# Designing a minibinder against an ABM domain-containing protein

The target is an ABM domain-containing protein from Actinomycetota.

Target sequence: MSESTAFRVMLRMQIKPGMEQDFERVWLEVGDSVTSHPANLGQWLSRSDEEGVYYIVSDWVSEPLFREFETSDRHLQHRQQLHPYRSGGSMTTMHVVAHLRGDGADVTHREWEAAR

Starting binder: MVYRPKTKEEAAEALEELIEAFENYKLISPKDFRDVIESLLNFPDDELREIASDILEALDEAGPNISPEEMHFMMFDDVVEAFKRLKEILENQ

This is the structural model for those sequences.
Amino acid sequence: MSESTAFRVMLRMQIKPGMEQDFERVWLEVGDSVTSHPANLGQWLSRSDEEGVYYIVSDWVSEPLFREFETSDRHLQHRQQLHPYRSGGSMTTMHVVAHLRGDGADVTHREWEAAR
Amino acid sequence: MVYRPKTKEEAAEALEELIEAFENYKLISPKDFRDVIESLLNFPDDELREIASDILEALDEAGPNISPEEMHFMMFDDVVEAFKRLKEILENQ
């Protein structure tokens, strides 16, 4: 029996000093190689309070579908485009067991930027 | 691929290939990686065997189902310098 739960991949990425803006730009430019996969539920890039550290979170319909993509040439080429910016990192995987949607999910990006 | 270097020269070459693979994001199967590192335990150098044992312990803690990509991320930060040290030890014999 399969439950409809996401499989989450989280990467901690230490970025080489001075390359942070280039890394953010390249991540956005090449990210469709991941998000165009029909099993990808989305991915996020976040800056950490630790200097030069970013987190990438990528959600997938299931672990088997991620592992099939993980071994593909498209995935390898995607990682190779980001690797030159990285000085360190780690990879953690997890199964999402529950999600509660917040009322703030109806707020658009423009509304948040205006309120800043 | 099965590779078990038997001489210092073969082991140093295998370590250079591991360094290149990690630095260029060329994935290596956990089995092939383990085969190379385990071969180092057969050399009569205490520092070399200690470093190899530490790498194998880390790999064992990750478990039998670790993917090549998961292994890359687990090993990349610290292990490339260890590979360089291991290669230096072998080449100075």

All structures and binding effects here are computed estimates that only experiments could confirm.

## Step 1: asparagine 24 to glutamine, glutamate 70 to arginine, aspartate 77 to serine

Applied to the starting binder, these mutations are predicted to strongly disfavor binding. No reliable pose emerges. Originally, binder Glu70 forms a salt bridge with target Arg67, and binder Asp77 hydrogen-bonds to the backbone of target Gly89. Putting arginine opposite arginine may cause repulsion, though the mutations cannot be separated. The starting design remains the incumbent.

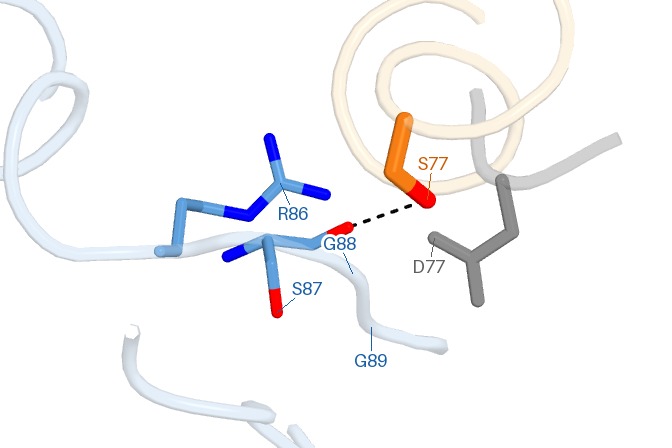
Aspartate 77 to serine near target Arg86, Ser87, Gly88 and Gly89, with the old side chain gray, the new one orange and target residues blue. Here and below, any dashes link polar atoms that lie close in one sampled model; the text goes by what most predictions agree on, which may be fewer bonds.

## Step 2: phenylalanine 73 to methionine

Following this mutation, the modelled complex is less stable. The binder's Phe73 rests on target Leu11, Arg86, Ser90 and Met91, whereas the methionine variant cannot be placed with confidence. In this setting, a flexible chain may be a poor substitute for the ring. Phenylalanine stays.

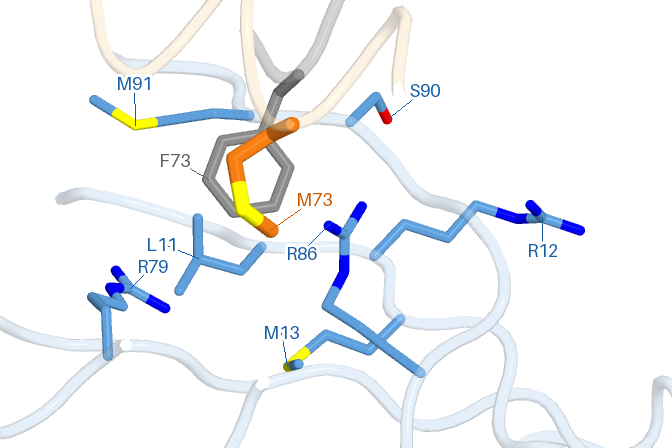
Phenylalanine 73 to methionine, with target Leu11, Met13, Arg86, Ser90 and Met91.

## Step 3: glutamate 69 to phenylalanine, histidine 72 to tyrosine, phenylalanine 73 to methionine

The model's verdict on this trio is improved binding. Binder Glu69 has a salt bridge to target Arg79 and a hydrogen bond to target His75, but sits close to the like-charged target Glu70. Phe69 removes that repulsion and extends the packing to target Leu11 and Phe66.

Binder Tyr72 trades histidine's hydrogen bond with target Arg86 for one with His83, and lies against target Arg79 and His83. Binder Met73 reaches target Met13, and its backbone bonds to target Arg86. Since methionine alone did harm, its value probably depends on its neighbors, or they outweigh its cost. All three carry forward.

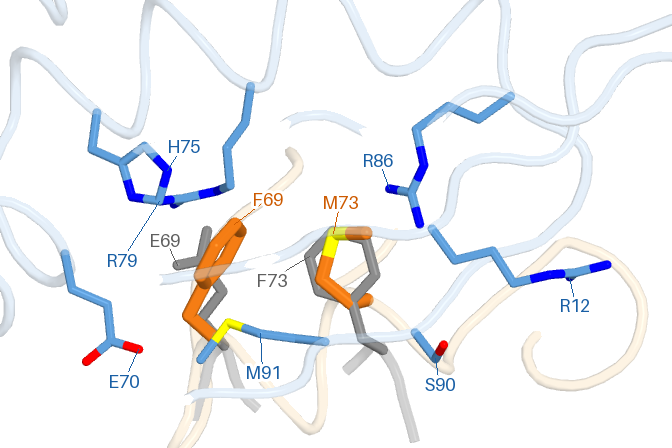
Phenylalanine 73 to methionine and glutamate 69 to phenylalanine, with target Glu70, His75, Arg79, Arg86 and Met91.

## Step 4: tyrosine 25 to alanine

Applied to the incumbent, this mutation is predicted to strongly favor binding. The binder's loop residue 25 keeps its backbone hydrogen bond to target Arg79 and its contact with target Gln80 and His83, and now also nestles against Arg79.

New hydrogen bonds appear from the backbones of binder Phe22, Asn24 and Met73 to target His83, Gln80 and Gly89, respectively. My reading is that the small methyl group lets the binder settle closer to the target helix. Ala25 is kept.

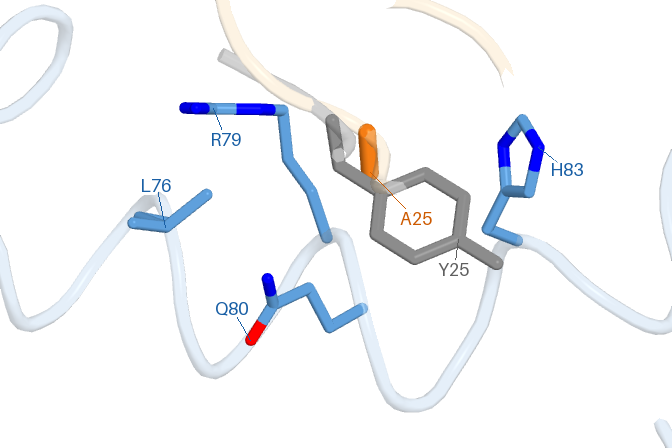
Tyrosine 25 to alanine beside target Leu76, Arg79, Gln80 and His83.

## Step 5: glutamate 23 to aspartate

With this mutation, the computed complex is about equally stable. Both acids only graze target His83, so shortening the side chain has little to disturb. The incumbent stands.

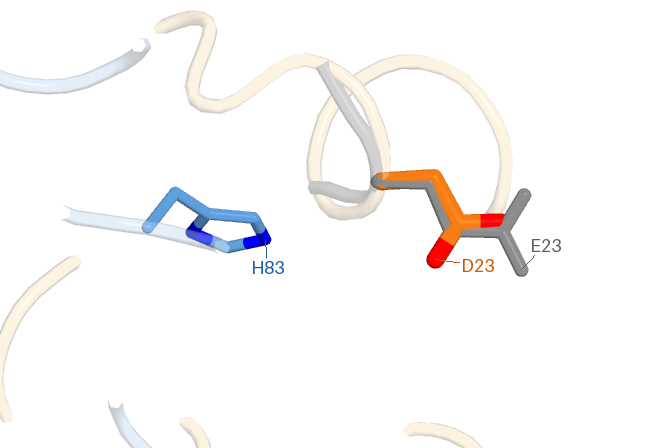
Glutamate 23 to aspartate near target His83.

## Step 6: methionine 73 to asparagine, methionine 74 to threonine, aspartate 77 to lysine

The model reports impaired binding for this set. Binder Asn73 hydrogen-bonds to target Arg86 but gives up methionine's contact with target Leu11 and Ser90 and its backbone bond to Gly89. Binder Lys77 loses the backbone pairing with target Ser87, while position 74 stays peripheral. Weaker packing and pairing along the target strand could both contribute. None is kept.

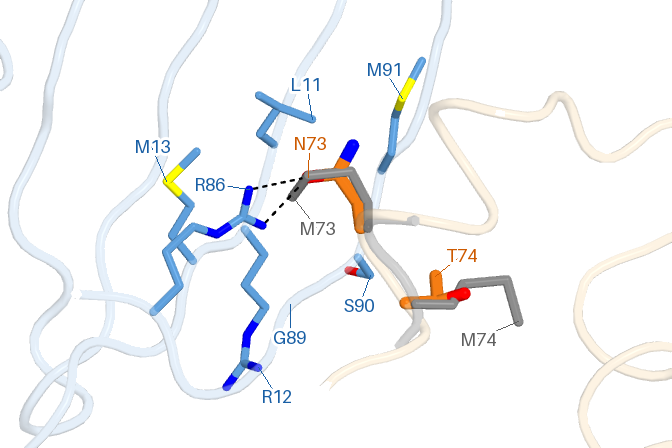
Methionine 73 to asparagine and methionine 74 to threonine, with target Leu11, Arg86, Gly89, Ser90 and Met91.

## Step 7: tyrosine 72 to aspartate, methionine 75 to leucine

On the incumbent, this pair is expected to strongly disfavor binding. Binder Asp72 gains a salt bridge to target Arg86 but abandons the ring's packing on target Arg79 and His83, along with the His83 hydrogen bond. Binder position 75 loses its already faint contact. The charge pair apparently cannot repay these losses, and both mutations are dropped.

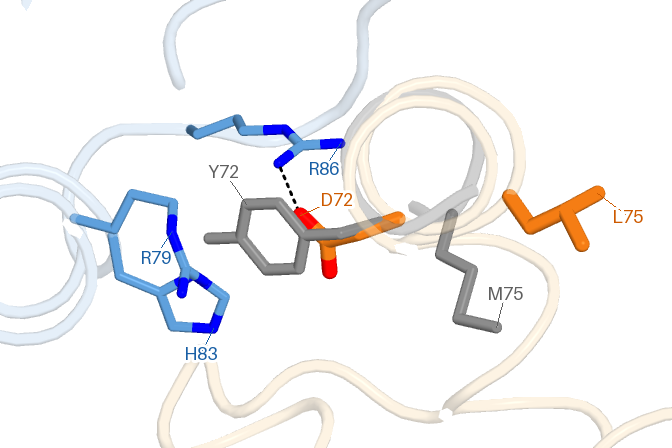
Tyrosine 72 to aspartate and methionine 75 to leucine, with target Arg79, His83 and Arg86.

## Step 8: lysine 26 to proline, tyrosine 72 to phenylalanine, methionine 73 to glutamate

After these mutations, the predicted complex is much less stable. Binder Phe72 lacks the hydroxyl for bonding to target His83 and slips off target Arg79. Binder Glu73 forms a salt bridge with target Arg86, but loses its backbone bonds and puts a charge beside the greasy target Leu11 and Met91. Binder Pro26 remains marginal to the interface, though it could strain the loop. The blame cannot be divided, and the incumbent stays.

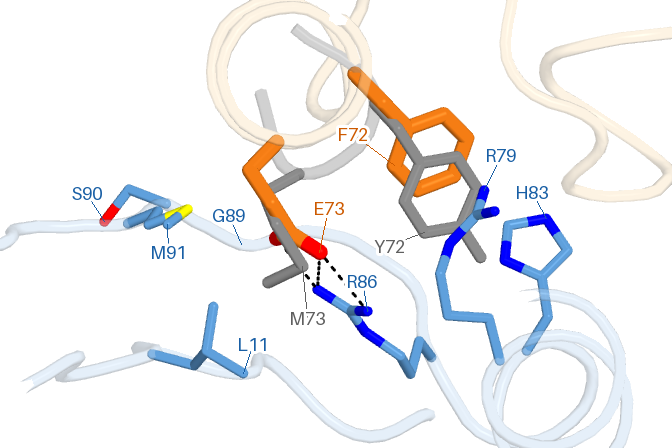
Methionine 73 to glutamate and tyrosine 72 to phenylalanine, with target Leu11, Arg79, His83, Arg86 and Met91.

## Step 9: alanine 25 to lysine

The model gives severely impaired binding for this mutation. It finds no dependable pose. Binder Ala25 fits against target Arg79, Gln80 and His83, where lysine would plausibly bring both crowding and charge repulsion. Alanine is retained.

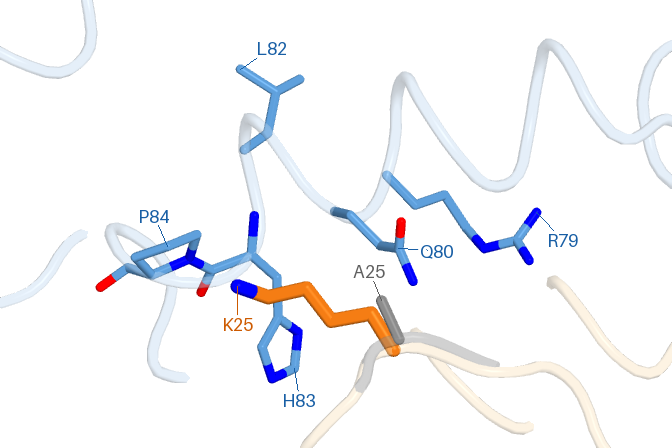
Alanine 25 to lysine, laid onto the earlier design's pose, with target Arg79, Gln80 and His83.

## Step 10: phenylalanine 69 to arginine, phenylalanine 76 to tyrosine

Applied to the incumbent, these mutations are predicted to disfavor binding heavily. The variant's placement is uncertain, so only the old contacts can guide us. Binder Phe76 touches just target Gly88, while binder Phe69 fills a site that includes target Leu11, Phe66, Arg79 and Met91. A positive charge there is the likelier problem, though it is not tested alone. Neither is kept.

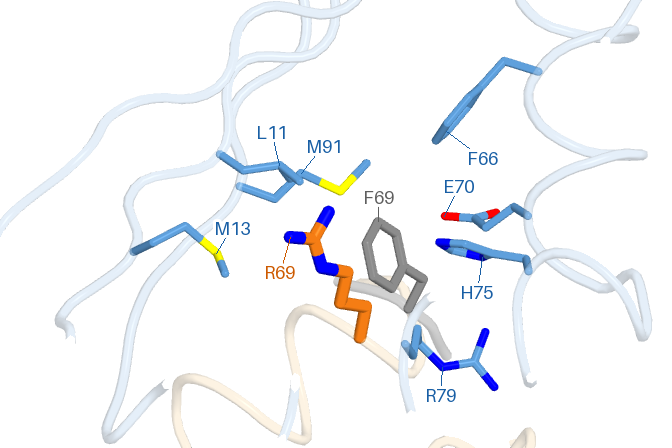
Phenylalanine 69 to arginine, laid onto the earlier design's pose, with target Leu11, Phe66, Glu70, His75, Arg79 and Met91.

## Step 11: phenylalanine 76 to serine

Following this mutation, the modelled complex is more stable. The binder's ring lay on target Gly88, whereas serine only brushes target Ser87 and Gly88. Binder Met73 stops packing on target Arg86, but the backbone of binder Met75 gains a hydrogen bond to it. Removing bulk may let this binder loop sit more comfortably. Ser76 joins the incumbent.

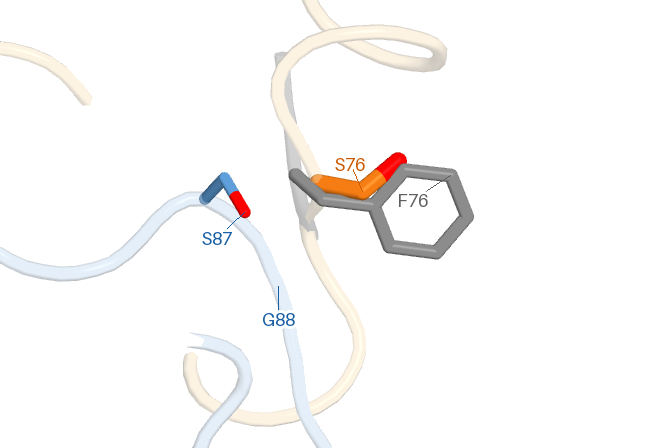
Phenylalanine 76 to serine near target Ser87 and Gly88.

## Step 12: phenylalanine 22 to tyrosine, phenylalanine 33 to valine

The model returns improved binding for this pair. Binder Tyr22 preserves the packing and backbone bond at target His83 and adds a hydrogen bond to target Arg86, a natural partner for a hydroxyl. Binder Leu27 also picks up target Thr71. Binder position 33 has no lasting target contact either way, but an indirect effect remains possible. Both carry forward.

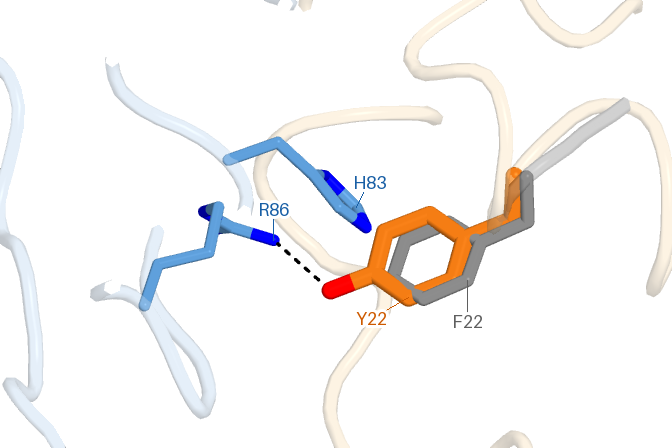
Phenylalanine 22 to tyrosine beside target His83 and Arg86.

## Step 13: alanine 25 to aspartate

In the incumbent, this mutation is computed to strongly disfavor binding. Binder Asp25 keeps alanine's contacts and even adds a hydrogen bond to target His83. However, the backbone bonds from binder Tyr22 and Asn24 disappear, as does binder Tyr72's packing on target His83. With tyrosine and lysine also inferior here, limited room is a better explanation than charge alone. Ala25 stays.

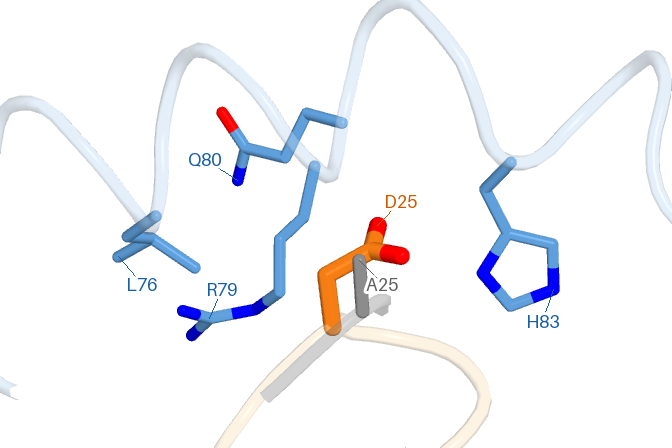
Alanine 25 to aspartate, with target Leu76, Arg79, Gln80 and His83.

## Step 14: isoleucine 28 to leucine, aspartate 78 to asparagine, leucine 86 to methionine

With these mutations, the predicted complex is about as stable as before. All are conservative changes at binder positions that make no consistent target contact, before or after. The incumbent is unchanged.

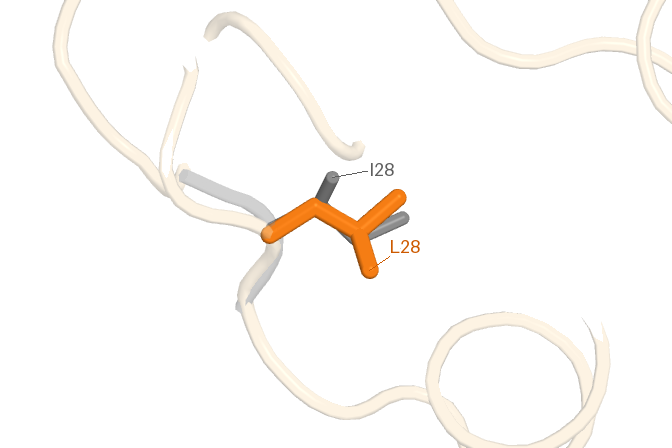
Isoleucine 28 to leucine, with no target residue close enough to draw.

## Step 15: alanine 25 to threonine, phenylalanine 69 to isoleucine, methionine 74 to glutamine

The model indicates greatly impaired binding for this combination. Binder Ile69 no longer reaches target Leu11, Phe66 or Arg79. Binder Thr25 keeps alanine's contacts, but the nearby Tyr22 backbone loses its bond to target His83. Binder Gln74 gains contact with target Ser90. An underfilled site at 69 and crowding at 25 are both plausible causes. The set is discarded.

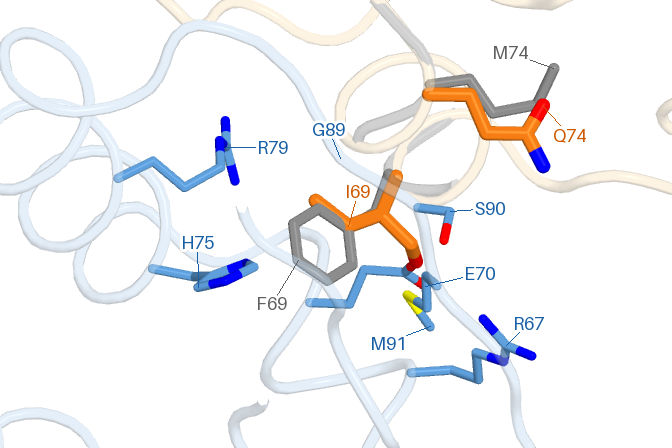
Phenylalanine 69 to isoleucine and methionine 74 to glutamine, with target Glu70, His75, Arg79, Ser90 and Met91.

## Step 16: methionine 73 to phenylalanine

Applied to the incumbent, this reversion is predicted to disfavor binding. The ring gains target Arg12 but loses target Met91 and the backbone pairing with target Gly89 and Ser90. Binder Tyr72 also comes off target Arg86. The preference is opposite to that in step 2, suggesting that the remodelled surroundings no longer suit a rigid ring. Met73 stays.

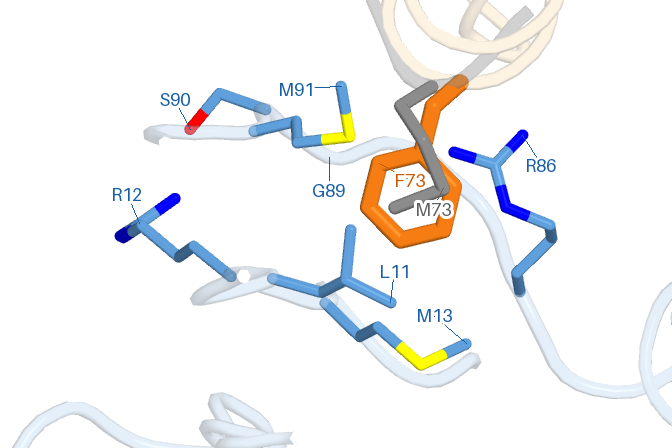
Methionine 73 to phenylalanine, with target Leu11, Arg12, Met13, Gly89, Ser90 and Met91.

## Step 17: methionine 75 to tryptophan

After this mutation, the computed complex is less stable. Binder position 75 loses its backbone bond to target Arg86, and the large indole only skims the surface. Binder Leu27 also leaves target Thr71. The bulk seems to shift the fit without adding useful packing, so methionine is retained.

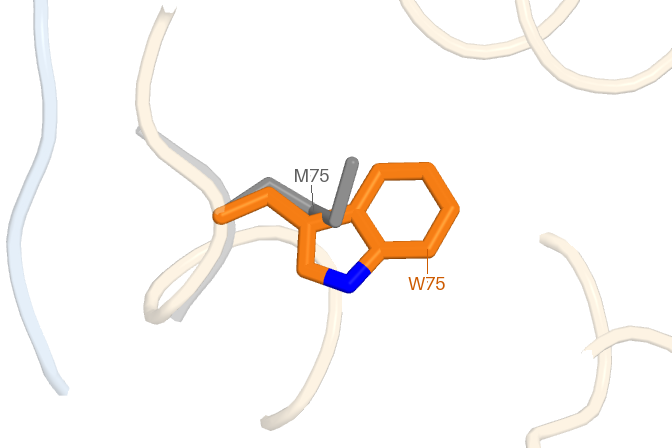
Methionine 75 to tryptophan, with no target residue near enough to show.

## Step 18: tyrosine 22 to phenylalanine, tyrosine 72 to phenylalanine

The model's result for this pair is impaired binding. Both binder rings still touch target His83, but position 22 loses its hydrogen bond to target Arg86, and position 72 loses its bond to target His83 and its packing on Arg86. The hydroxyls appear useful, although their separate shares are unknown. Both tyrosines stay.

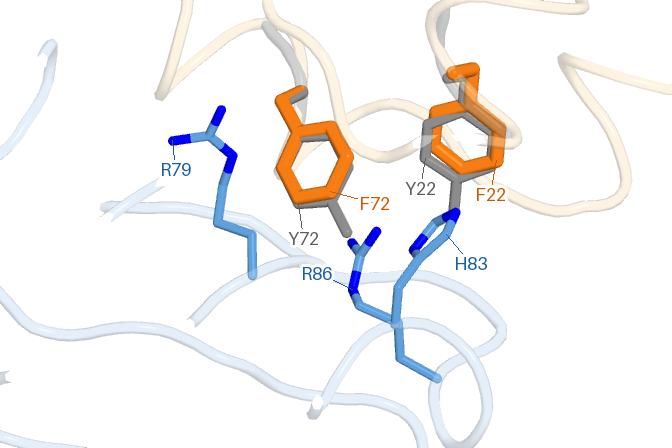
Tyrosines 72 and 22 to phenylalanine, with target Arg79, His83 and Arg86.

## Step 19: methionine 73 to valine

On the incumbent, this mutation is predicted to be roughly binding-neutral. Binder Val73 gives up target Met13, Met91 and the backbone bond to Ser90, yet still packs on target Leu11 and keeps backbone bonds to target Arg86 and Gly89. A compact hydrophobic group apparently suffices here. The incumbent keeps methionine.

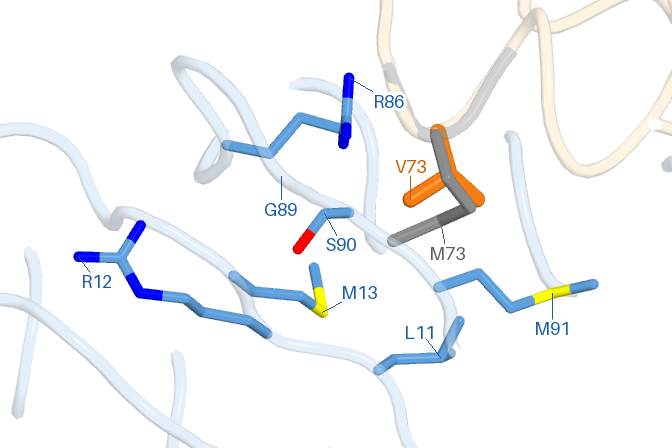
Methionine 73 to valine, with target Leu11, Met13, Arg86, Gly89, Ser90 and Met91.

## The final design

The best design is the one from step 12, carrying Tyr22, Ala25, Val33, Phe69, Tyr72, Met73 and Ser76. It is predicted to bind far better than the starting binder, with a confidently modelled interface.

Final binder: MVYRPKTKEEAAEALEELIEAYENAKLISPKDVRDVIESLLNFPDDELREIASDILEALDEAGPNISPFEMYMMMSDDVVEAFKRLKEILENQ

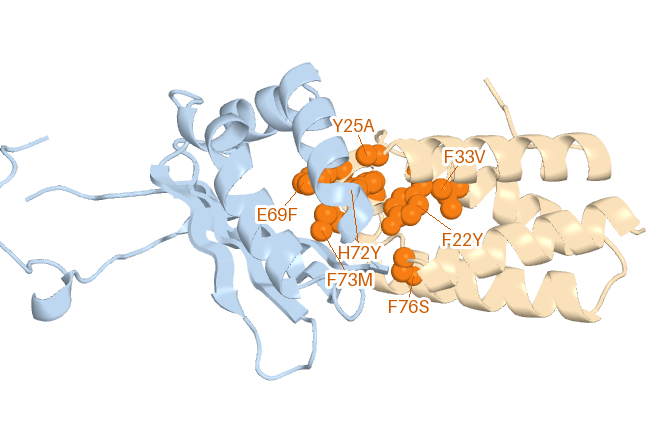
The whole final complex, with the target pale blue, the binder pale orange and side chains that differ from the start as orange spheres.

## What this target wants from a binder

Against the target helix bearing Arg79, Gln80 and His83, the predictions favor a close backbone approach, with alanine at binder position 25. They favor phenylalanine at binder 69 to fill the site around target Leu11, Phe66 and Met91, and tyrosines at binder 22 and 72 to combine ring packing with hydrogen bonds around target His83 and Arg86. The evidence for these aromatic residues comes from combined mutations.

Along target Arg86 to Met91, the predictions favor backbone hydrogen bonds from binder positions 73, 75 and 77. Once Phe69 and Tyr72 are present, methionine at 73 suits this arrangement, valine does about as well in the final design, and serine beats phenylalanine at 76.

They argue against larger side chains at binder 25, tryptophan at 75 and, in the remodelled interface, phenylalanine at 73. Variants that put a charge at 69, 72 or 73 in place of these packing residues also fare poorly, even when they gain a salt bridge to target Arg86.